# Reading mutations in a minibinder for ribonuclease HII

The target is ribonuclease HII from the Terrabacteria group.

Target sequence: MDLYQIEQNLHEQGYLHILGTDEAGRGPMAGPLVAAAVILPENYHLDGLNDSKKTSPKMREKLYDIIKKEAIEVTVEIVPVEVVDRINVYQASKQAMLSCIEKMQSRIDYVLTDAMKLNIDIPCLDIIKGDQKAAAIAAASIIAKVTRDRLMVELDRIYPQYGFKKHKGYVTKYHLEMLAKYGPSPVHRQSFEPVHRITLEQMKLDLDD

Starting binder sequence: DEDSEKRREKYVKALFSFITVFPNSKGDKESLEEFFEKYKKIFKKNNFDMELFESFFKTFKRIFFD

Computed backbone of the complex, before any changes:
């Protein structure tokens, strides 16, 4: 699949500043959600740019540095666990993407999202698996993923007992074992089922006293 | 003990306040340094682990200014 074809077609239609946006952290039961937005130069090409999930951690860090240097503009929005619990992860992602767009100082001619319909006055196309189909979305996915991974490493320093450095807050066998052993931390998403279940079990034990 | 656990929770809330407040400004280096000094005073007054604060803030700078 040609990662650059959609943007090339939009450039031929006269759209110059094409913004791509994506998020990281909808799936984990702990830690923040991060959205990013990226505007790439016209006729941009970056060797190795791909879906963040198919890119090694070492390559993601390299791509992050290149994108930050070469992009016309990059914006980031970090959504804390309290907000994710209050409005749900879907709305958290949507609002974070909107915030990334709002913070842009550059002119935006067209918006490409990874499977997220946005109600904005700028022309917008939501693309299923957009991080595999549009370079600006792929770049945004790298920015969001590296940003979120760095934050999870910092959370591991505060709460070293859960393994956040390795599993980045995702539901793994080890993470579930530590959740059962230590209970949820303040950065566990109480609205997520594994965390919610442990909280209810703890409340039942307190009441049976 | 209970005071130690309560202080740790206060730490985490302060760190998440950083995360939510700063990205919503246009943030330049001078604004970041002013914000950093303000929170550093808060962290010191509440006996937060300053090594954790400095590590987090260094990472935050890398996200927004590197």
């Amino acid at each position: 699949m040609d990662l650059y074809q959609i943007e090339q077609n939009l450039h031929e239609q006269g759209y110059l500043h094409i913004l791509g946006t994506d998020e990281a952290g909808r799936g984990p039961m702990a830690g923040p959600l991060v959205a990013a937005a990226v505007i790439l130069p016209e006729n941009y090409h970056l060797d190795g740019l791909n879906d963040s999930k198919k890119t090694s951690p070492k390559m993601r860090e390299k791509l992050y540095d290149i994108i930050k240097k070469e992009a016309i503009e990059v914006t980031v929005e970090i959504v804390p666990v309290e907000v994710v619990d209050r409005i749900n992860v879907y709305q958290a992602s949507k609002q974070a993407m909107l915030s990334c767009i709002e913070k842009m100082q550059s002119r935006i001619d067209y918006v490409l999202t990874d499977a997220m319909k946005l109600n904005i006055d700028i022309p917008c196309l939501d693309i299923i698996k957009g991080d595999q189909k549009a370079a600006a979305i792929a770049a945004a996915s790298i920015i969001a993923k590296v940003t979120r991974d760095r934050l999870m490493v910092e959370l591991d320093r505060i709460y070293p007992q859960y393994g956040f450095k390795k599993h980045k807050g995702y539901v793994t066998k080890y993470h579930l074992e530590m959740l059962a052993k230590y209970g949820p931390s303040p950065v566990h998403r109480q609205s997520f089922e594994p965390v919610h279940r442990i909280t209810l079990e703890q409340m039942k034990l307190d009441l049976d006293d | 003990d209970e005071d130690s656990e309560k202080r740790r929770e206060k730490y985490v809330k302060a760190l998440f306040s950083f995360i939510t407040v700063f990205p919503n400004s246009k943030g330049d280096k001078e604004s970041l340094e002013e914000f950093f000094e303000k929170y550093k005073k808060i962290f010191k007054k509440n006996n937060f682990d300053m090594e954790l604060f400095e590590s987090f803030f260094k990472t935050f700078k890398r996200i927004f200014f590197d």

All structures and outcomes described here come from model predictions, and none has been measured in an experiment.

## The binder's helix 1

What happens when L15E puts a charge into helix 1 of the starting binder?

Prediction: The mutant is expected to be a weaker binder. Neither it nor the starting design has a reliable position on the target, so contacts cannot explain the result. Glutamate is a poor substitute wherever leucine is buried, which may matter here. The starting design remains the parent, the best design so far and the one that receives the next mutation.

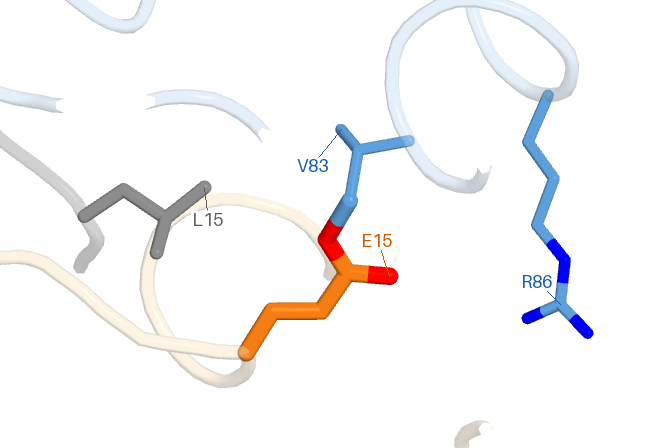
L15E near target V83 and R86, with the old binder laid onto the new pose, the old side chain in gray, the new one in orange and target residues in blue. The close-ups each come from a single predicted structure, whose polar contacts are dashed; some don't hold up in repeat predictions, and the text doesn't count them.

How does I19M, one turn farther along the same helix, compare with the parent?

Prediction: Predicted binding is essentially unchanged. The binder's M19 grazes target I78, while the parent's placement is too uncertain to give I19 a partner. Both side chains are nonpolar and similar in size, which may explain the tolerance. The parent keeps I19.

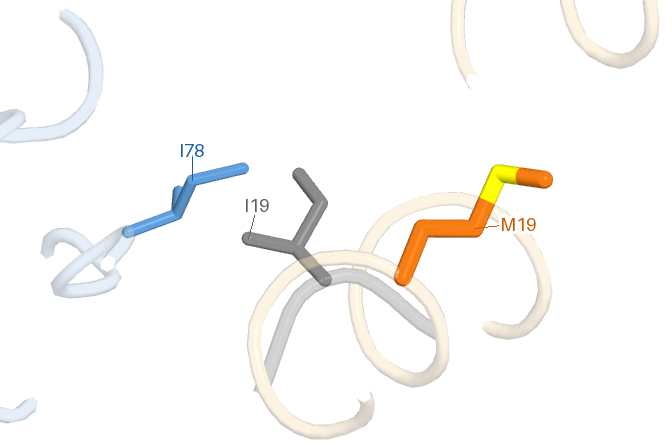
I19M beside target I78.

## Helix 3 and its pairing with helix 1

What is the effect of F16L/F64Q, which replaces one phenylalanine in helix 1 and another in helix 3?

Prediction: The pair is computed to be unfavorable and is dropped. The binder loses two aromatic rings, one to a smaller nonpolar group and one to a polar amide. The model places neither design with certainty, and this mutant cannot separate the two effects.

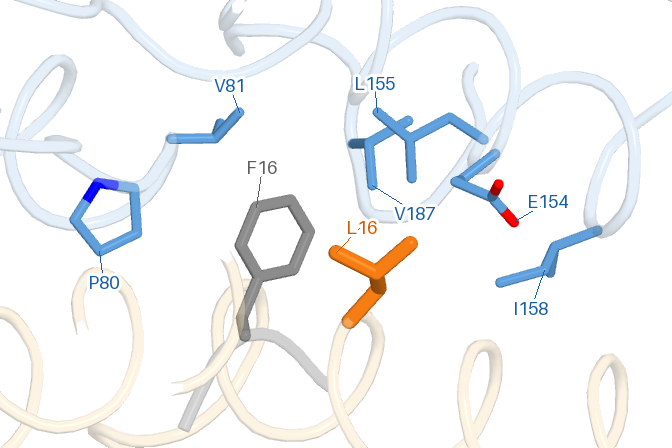
F16L, from F16L/F64Q, with target P80, V81, E154, L155, I158 and V187.

Does adding a hydroxyl group to helix 3 through F56Y make a difference?

Prediction: Predicted binding is reduced, so F56 stays. There are no trustworthy contacts before or after the mutation. A buried hydroxyl is costly unless it finds a hydrogen-bond partner, but that is only a possible explanation.

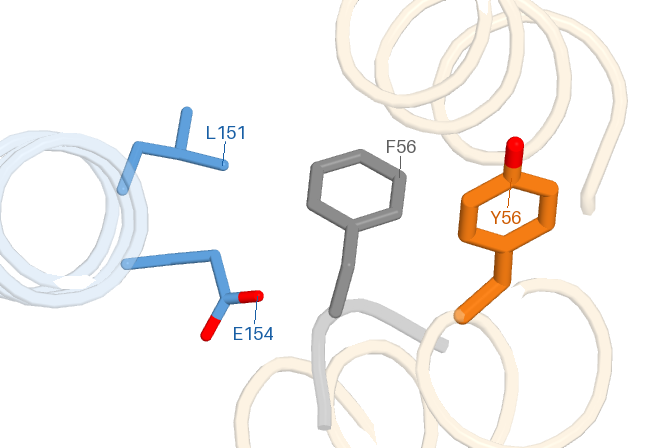
F56Y with target L151 and E154.

What about S55F at the neighboring position?

Prediction: This mutant is expected to be a weaker binder than the parent and is set aside. A small polar side chain on the binder becomes a bulky ring with no hydroxyl. The complex remains poorly defined, leaving it unclear whether size or polarity matters more.

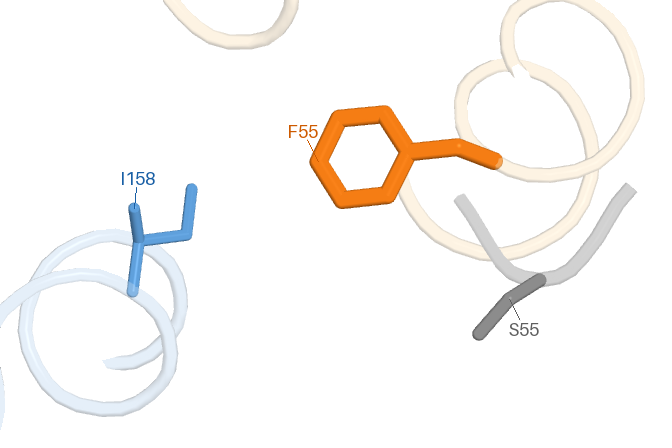
S55F near target I158, with the old binder laid onto the new pose.

How does the binder respond to I63Q, near the end of helix 3?

Prediction: Predicted binding is weaker, and I63 is retained. Glutamine brings a flexible, polar side chain where isoleucine offers compact hydrocarbon. Lost nonpolar packing is a plausible cause, though neither design docks clearly enough to show it.

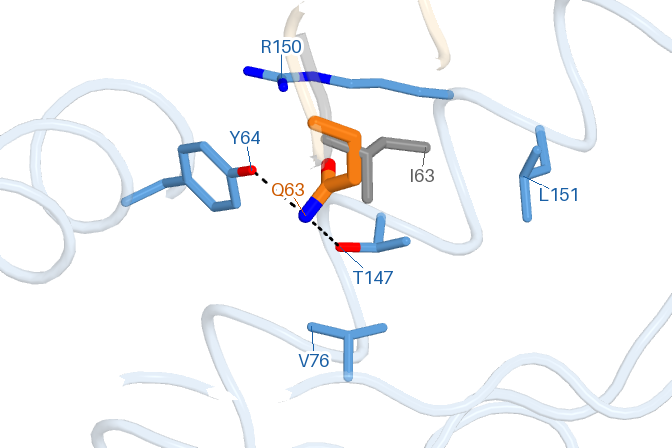
I63Q among target Y64, V76, T147, R150 and L151.

What follows from I19E/I63T, which replaces an isoleucine in each of these helices?

Prediction: The combination is computed to be unfavorable and is discarded. Threonine keeps isoleucine's branching but is smaller and more polar, and glutamate adds a charge. The outcome is consistent with I63Q, yet either mutation could be responsible, and no dependable contacts help to decide.

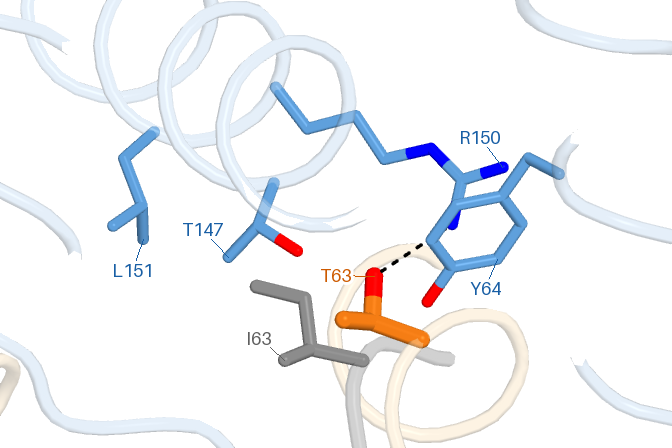
I63T, from I19E/I63T, with target Y64, T147, R150 and L151.

How does V12L/S55D fare, with a longer side chain in helix 1 and an acid in helix 3?

Prediction: Predicted binding is reduced, leaving the parent as it is. The binder's placement is again uncertain. Extra bulk at position 12 or the loss of serine at position 55 could each contribute, but the two are changed together.

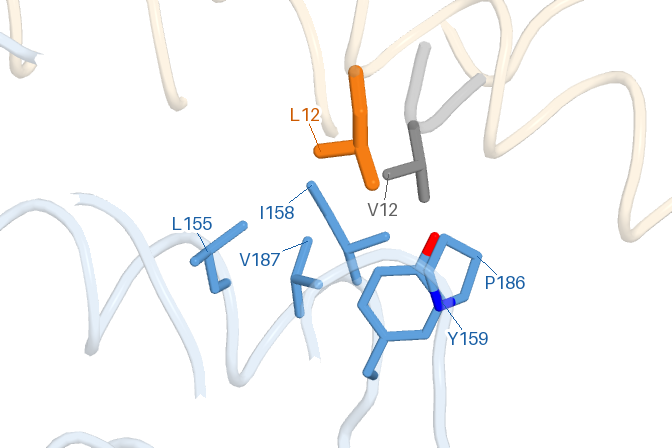
V12L, from V12L/S55D, with target L155, I158, Y159, P186 and V187.

## Side chains along both helices

What does R8K, an exchange of one positive residue for another in helix 1, do?

Prediction: The mutant is expected to be a stronger binder and becomes the parent. Where the starting design has no settled position, the binder's K8 now lies against target I158 and Y159. Since the charge is conserved, shape is the likelier explanation. Lysine has a slender hydrocarbon chain ending in a small amino group, and it may fit this largely nonpolar patch more easily than arginine with its broad guanidinium group.

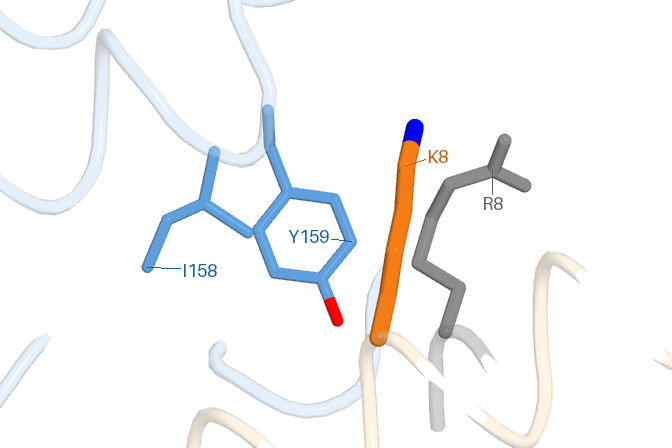
R8K beside target I158 and Y159.

With K8 in place, what is the effect of F60L in helix 3?

Prediction: Predicted binding is improved, and the parent now carries R8K/F60L. The binder's F60 makes no consistent contact with the target, whereas L60 brushes target I78 and L151. Such light contact hardly explains the gain alone. Leucine remains nonpolar while taking up less room, so it may let neighboring side chains settle more closely against the target.

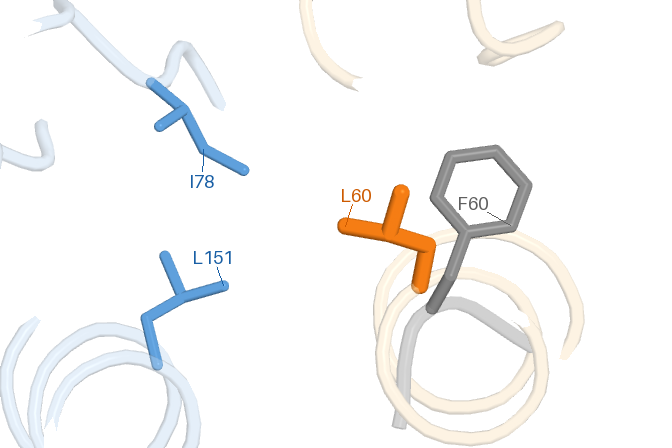
F60L with target I78 and L151.

What happens when F16V shrinks a side chain in helix 1?

Prediction: Predicted binding is much weaker, so the parent keeps F16. Its ring rests on target P80 and V187, and with valine the model can no longer place the binder reliably. Aromatic rings pack well against proline. Valine is also nonpolar, but it is probably too short to cover the same surface.

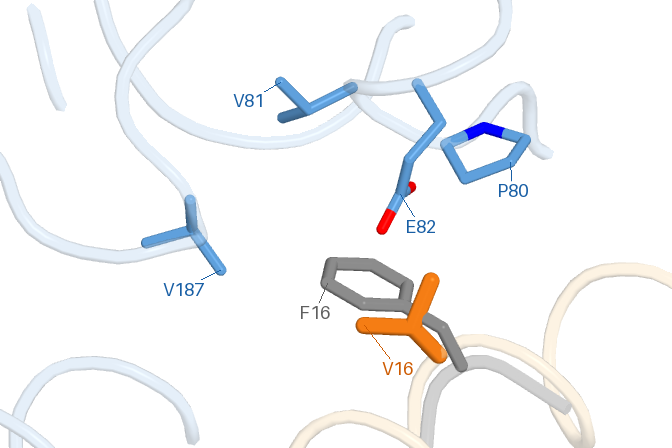
F16V with target P80, V81, E82 and V187.

How does lengthening a side chain in that helix, through V12M, compare?

Prediction: The mutation is computed to be strongly unfavorable and is dropped. The parent's V12 nestles against target I158 and Y159, while the mutant loses its defined position altogether. A compact valine may fill the available space, leaving a longer chain to push the helix away. The earlier V12L/S55D result fits that reading, although it does not isolate leucine.

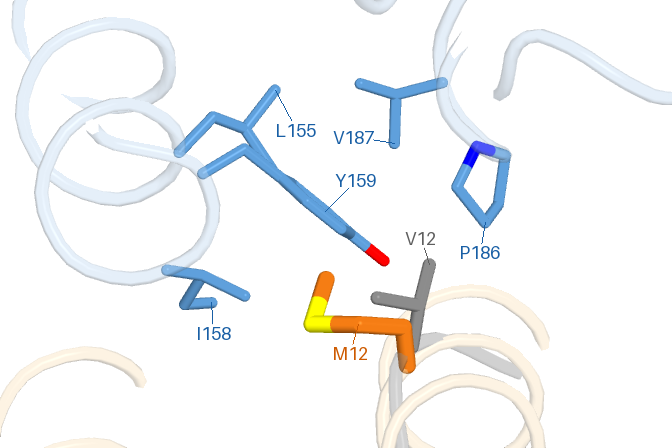
V12M with target L155, I158, Y159, P186 and V187.

## The binder's tail and the helical face

What does D66Q do at the binder's C-terminus?

Prediction: The mutant is expected to be a weaker binder, and D66 stays. The parent's aspartate only just reaches target K68, while glutamine packs against it, so added contact does not explain the outcome. Removing a negative side chain near a lysine may sacrifice electrostatic attraction, even though no salt bridge appears in the parent.

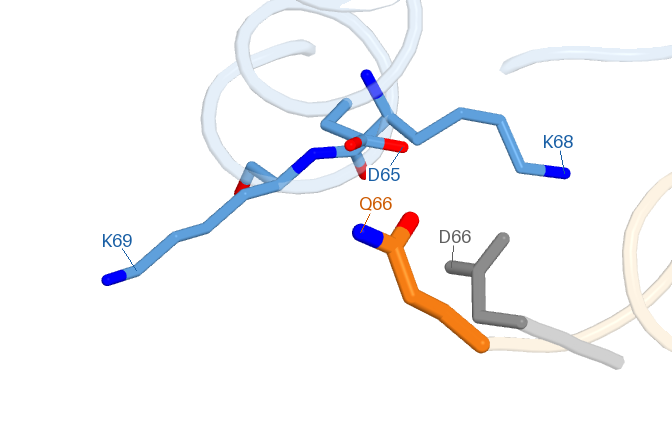
D66Q near target D65, K68 and K69.

What is the result of S55P within helix 3?

Prediction: Predicted binding is sharply reduced, and the parent is unchanged. The binder's S55 forms a hydrogen bond with target E154. Proline loses that bond and leans on target R157 instead. It also lacks a backbone NH and may distort the helix. Phenylalanine and aspartate likewise remove the serine hydroxyl, which suggests a shared cause, although those mutants come from a parent with no clear placement.

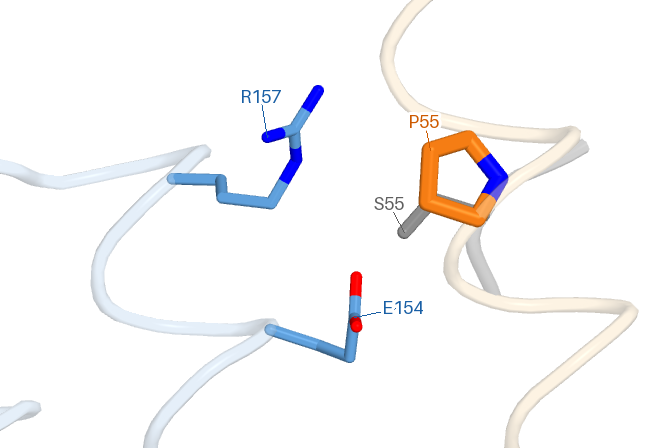
S55P with target E154 and R157.

How does F16L behave on its own in the current parent?

Prediction: This mutant is expected to be a far weaker binder and is not kept. The packing of the binder's F16 on target P80 and V187 gives way to an uncertain complex. Leucine is larger than valine, yet both cause a large predicted loss. Together they suggest that the site needs the reach and flat face of a ring, beyond simple hydrophobicity.

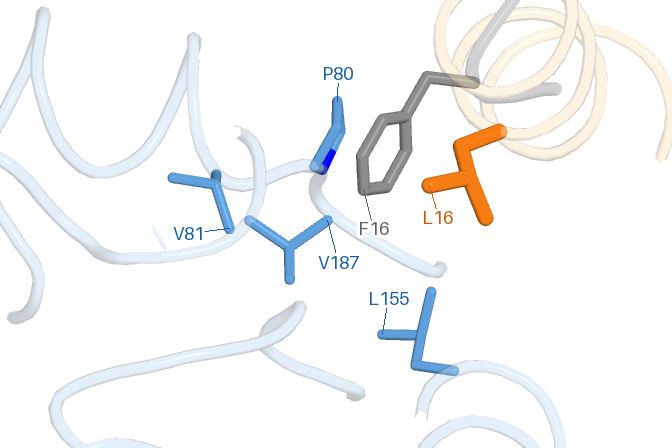
F16L with target P80, V81, L155 and V187.

What happens when F64A trims a side chain at the end of helix 3?

Prediction: Predicted binding is far weaker, so F64 is retained. In the parent it covers I78 on a target strand, and with alanine the binder has no dependable placement. Alanine suits a helix well, so lost nonpolar surface is a likelier cause than a disrupted backbone. F16L/F64Q also removes this ring, though that pair cannot confirm its role.

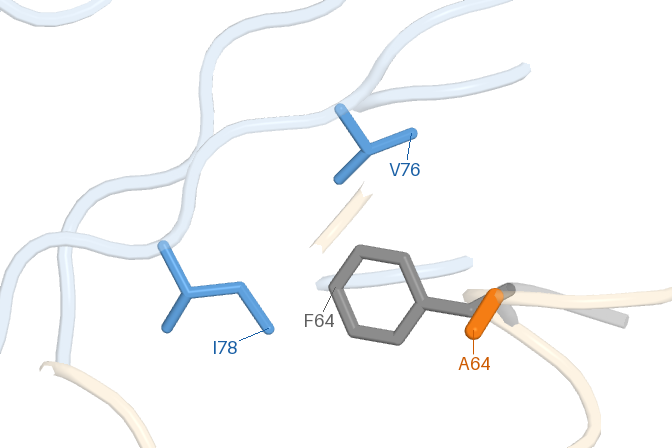
F64A beside target V76 and I78.

What is the combined effect of Y11F/R62Q, with one mutation in each helix?

Prediction: Predicted binding is greatly improved, and both mutations are carried forward. At binder position 11, tyrosine and phenylalanine both pack against target I158, so removing the hydroxyl preserves the contact while making it more nonpolar. The binder's R62 forms a salt bridge with target E61, but also presses against target R150, bringing two positive charges together. Neutral Q62 gives up the salt bridge and only skims target Y64, K68 and R150. Relief of repulsion may outweigh the lost bridge, but neither mutation is tested alone, so the credit belongs to the pair.

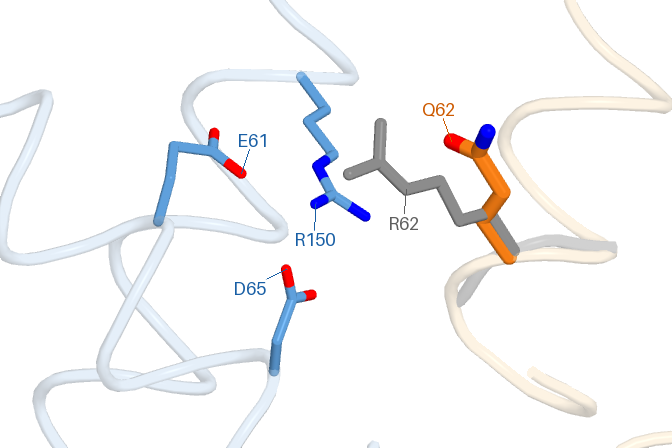
R62Q, from Y11F/R62Q, with target E61, D65 and R150.

## The whole interface

The best design overall carries R8K/Y11F/F60L/R62Q. It is expected to be a much stronger binder than the starting design, and its interface is modelled with confidence.

Final binder sequence: DEDSEKRKEKFVKALFSFITVFPNSKGDKESLEEFFEKYKKIFKKNNFDMELFESFFKTLKQIFFD

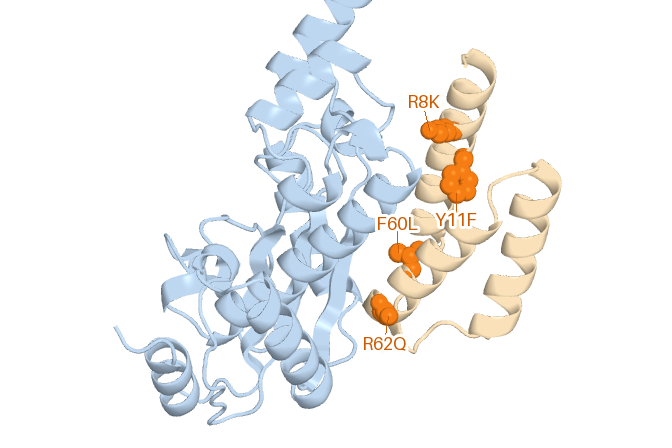
The final complex, with the target in pale blue, the binder in pale orange and the side chains that differ from the start as orange spheres.

## What the target wants from a binder

The predictions favor two helices presenting well-fitted, mostly nonpolar side chains. In helix 1, the binder's K8, F11 and V12 gather around target I158 and Y159. Lysine is preferred to arginine at position 8, and compact valine to methionine at position 12. Binder position 16 favors an aromatic ring, which in the final design meets target P32 and P80. The binder's I19 rests on target I78, with methionine tolerated in the starting design, and its E9 contacts target P186.

In helix 3, the binder's F64 covers target V76 and I78. Its I63 packs against target V76, T147 and L151 and makes a backbone hydrogen bond to target K68, while its F56 meets target L151 and E154. The predictions favor keeping these three binder residues nonpolar, with leucine at position 60. Small hydroxyl-bearing side chains suit target E154, which forms hydrogen bonds with binder S55 and T59. The binder's L52 lies against target R157, although mutations at 9, 52 and 59 are untested.

At the edge, the predictions favor aspartate at binder position 66 and, together with F11, a neutral residue at position 62 near target R150. They argue against shrinking binder F16 or F64, lengthening V12, replacing S55, and adding polarity at positions 15, 56 or 63, though that last point rests on poorly defined complexes.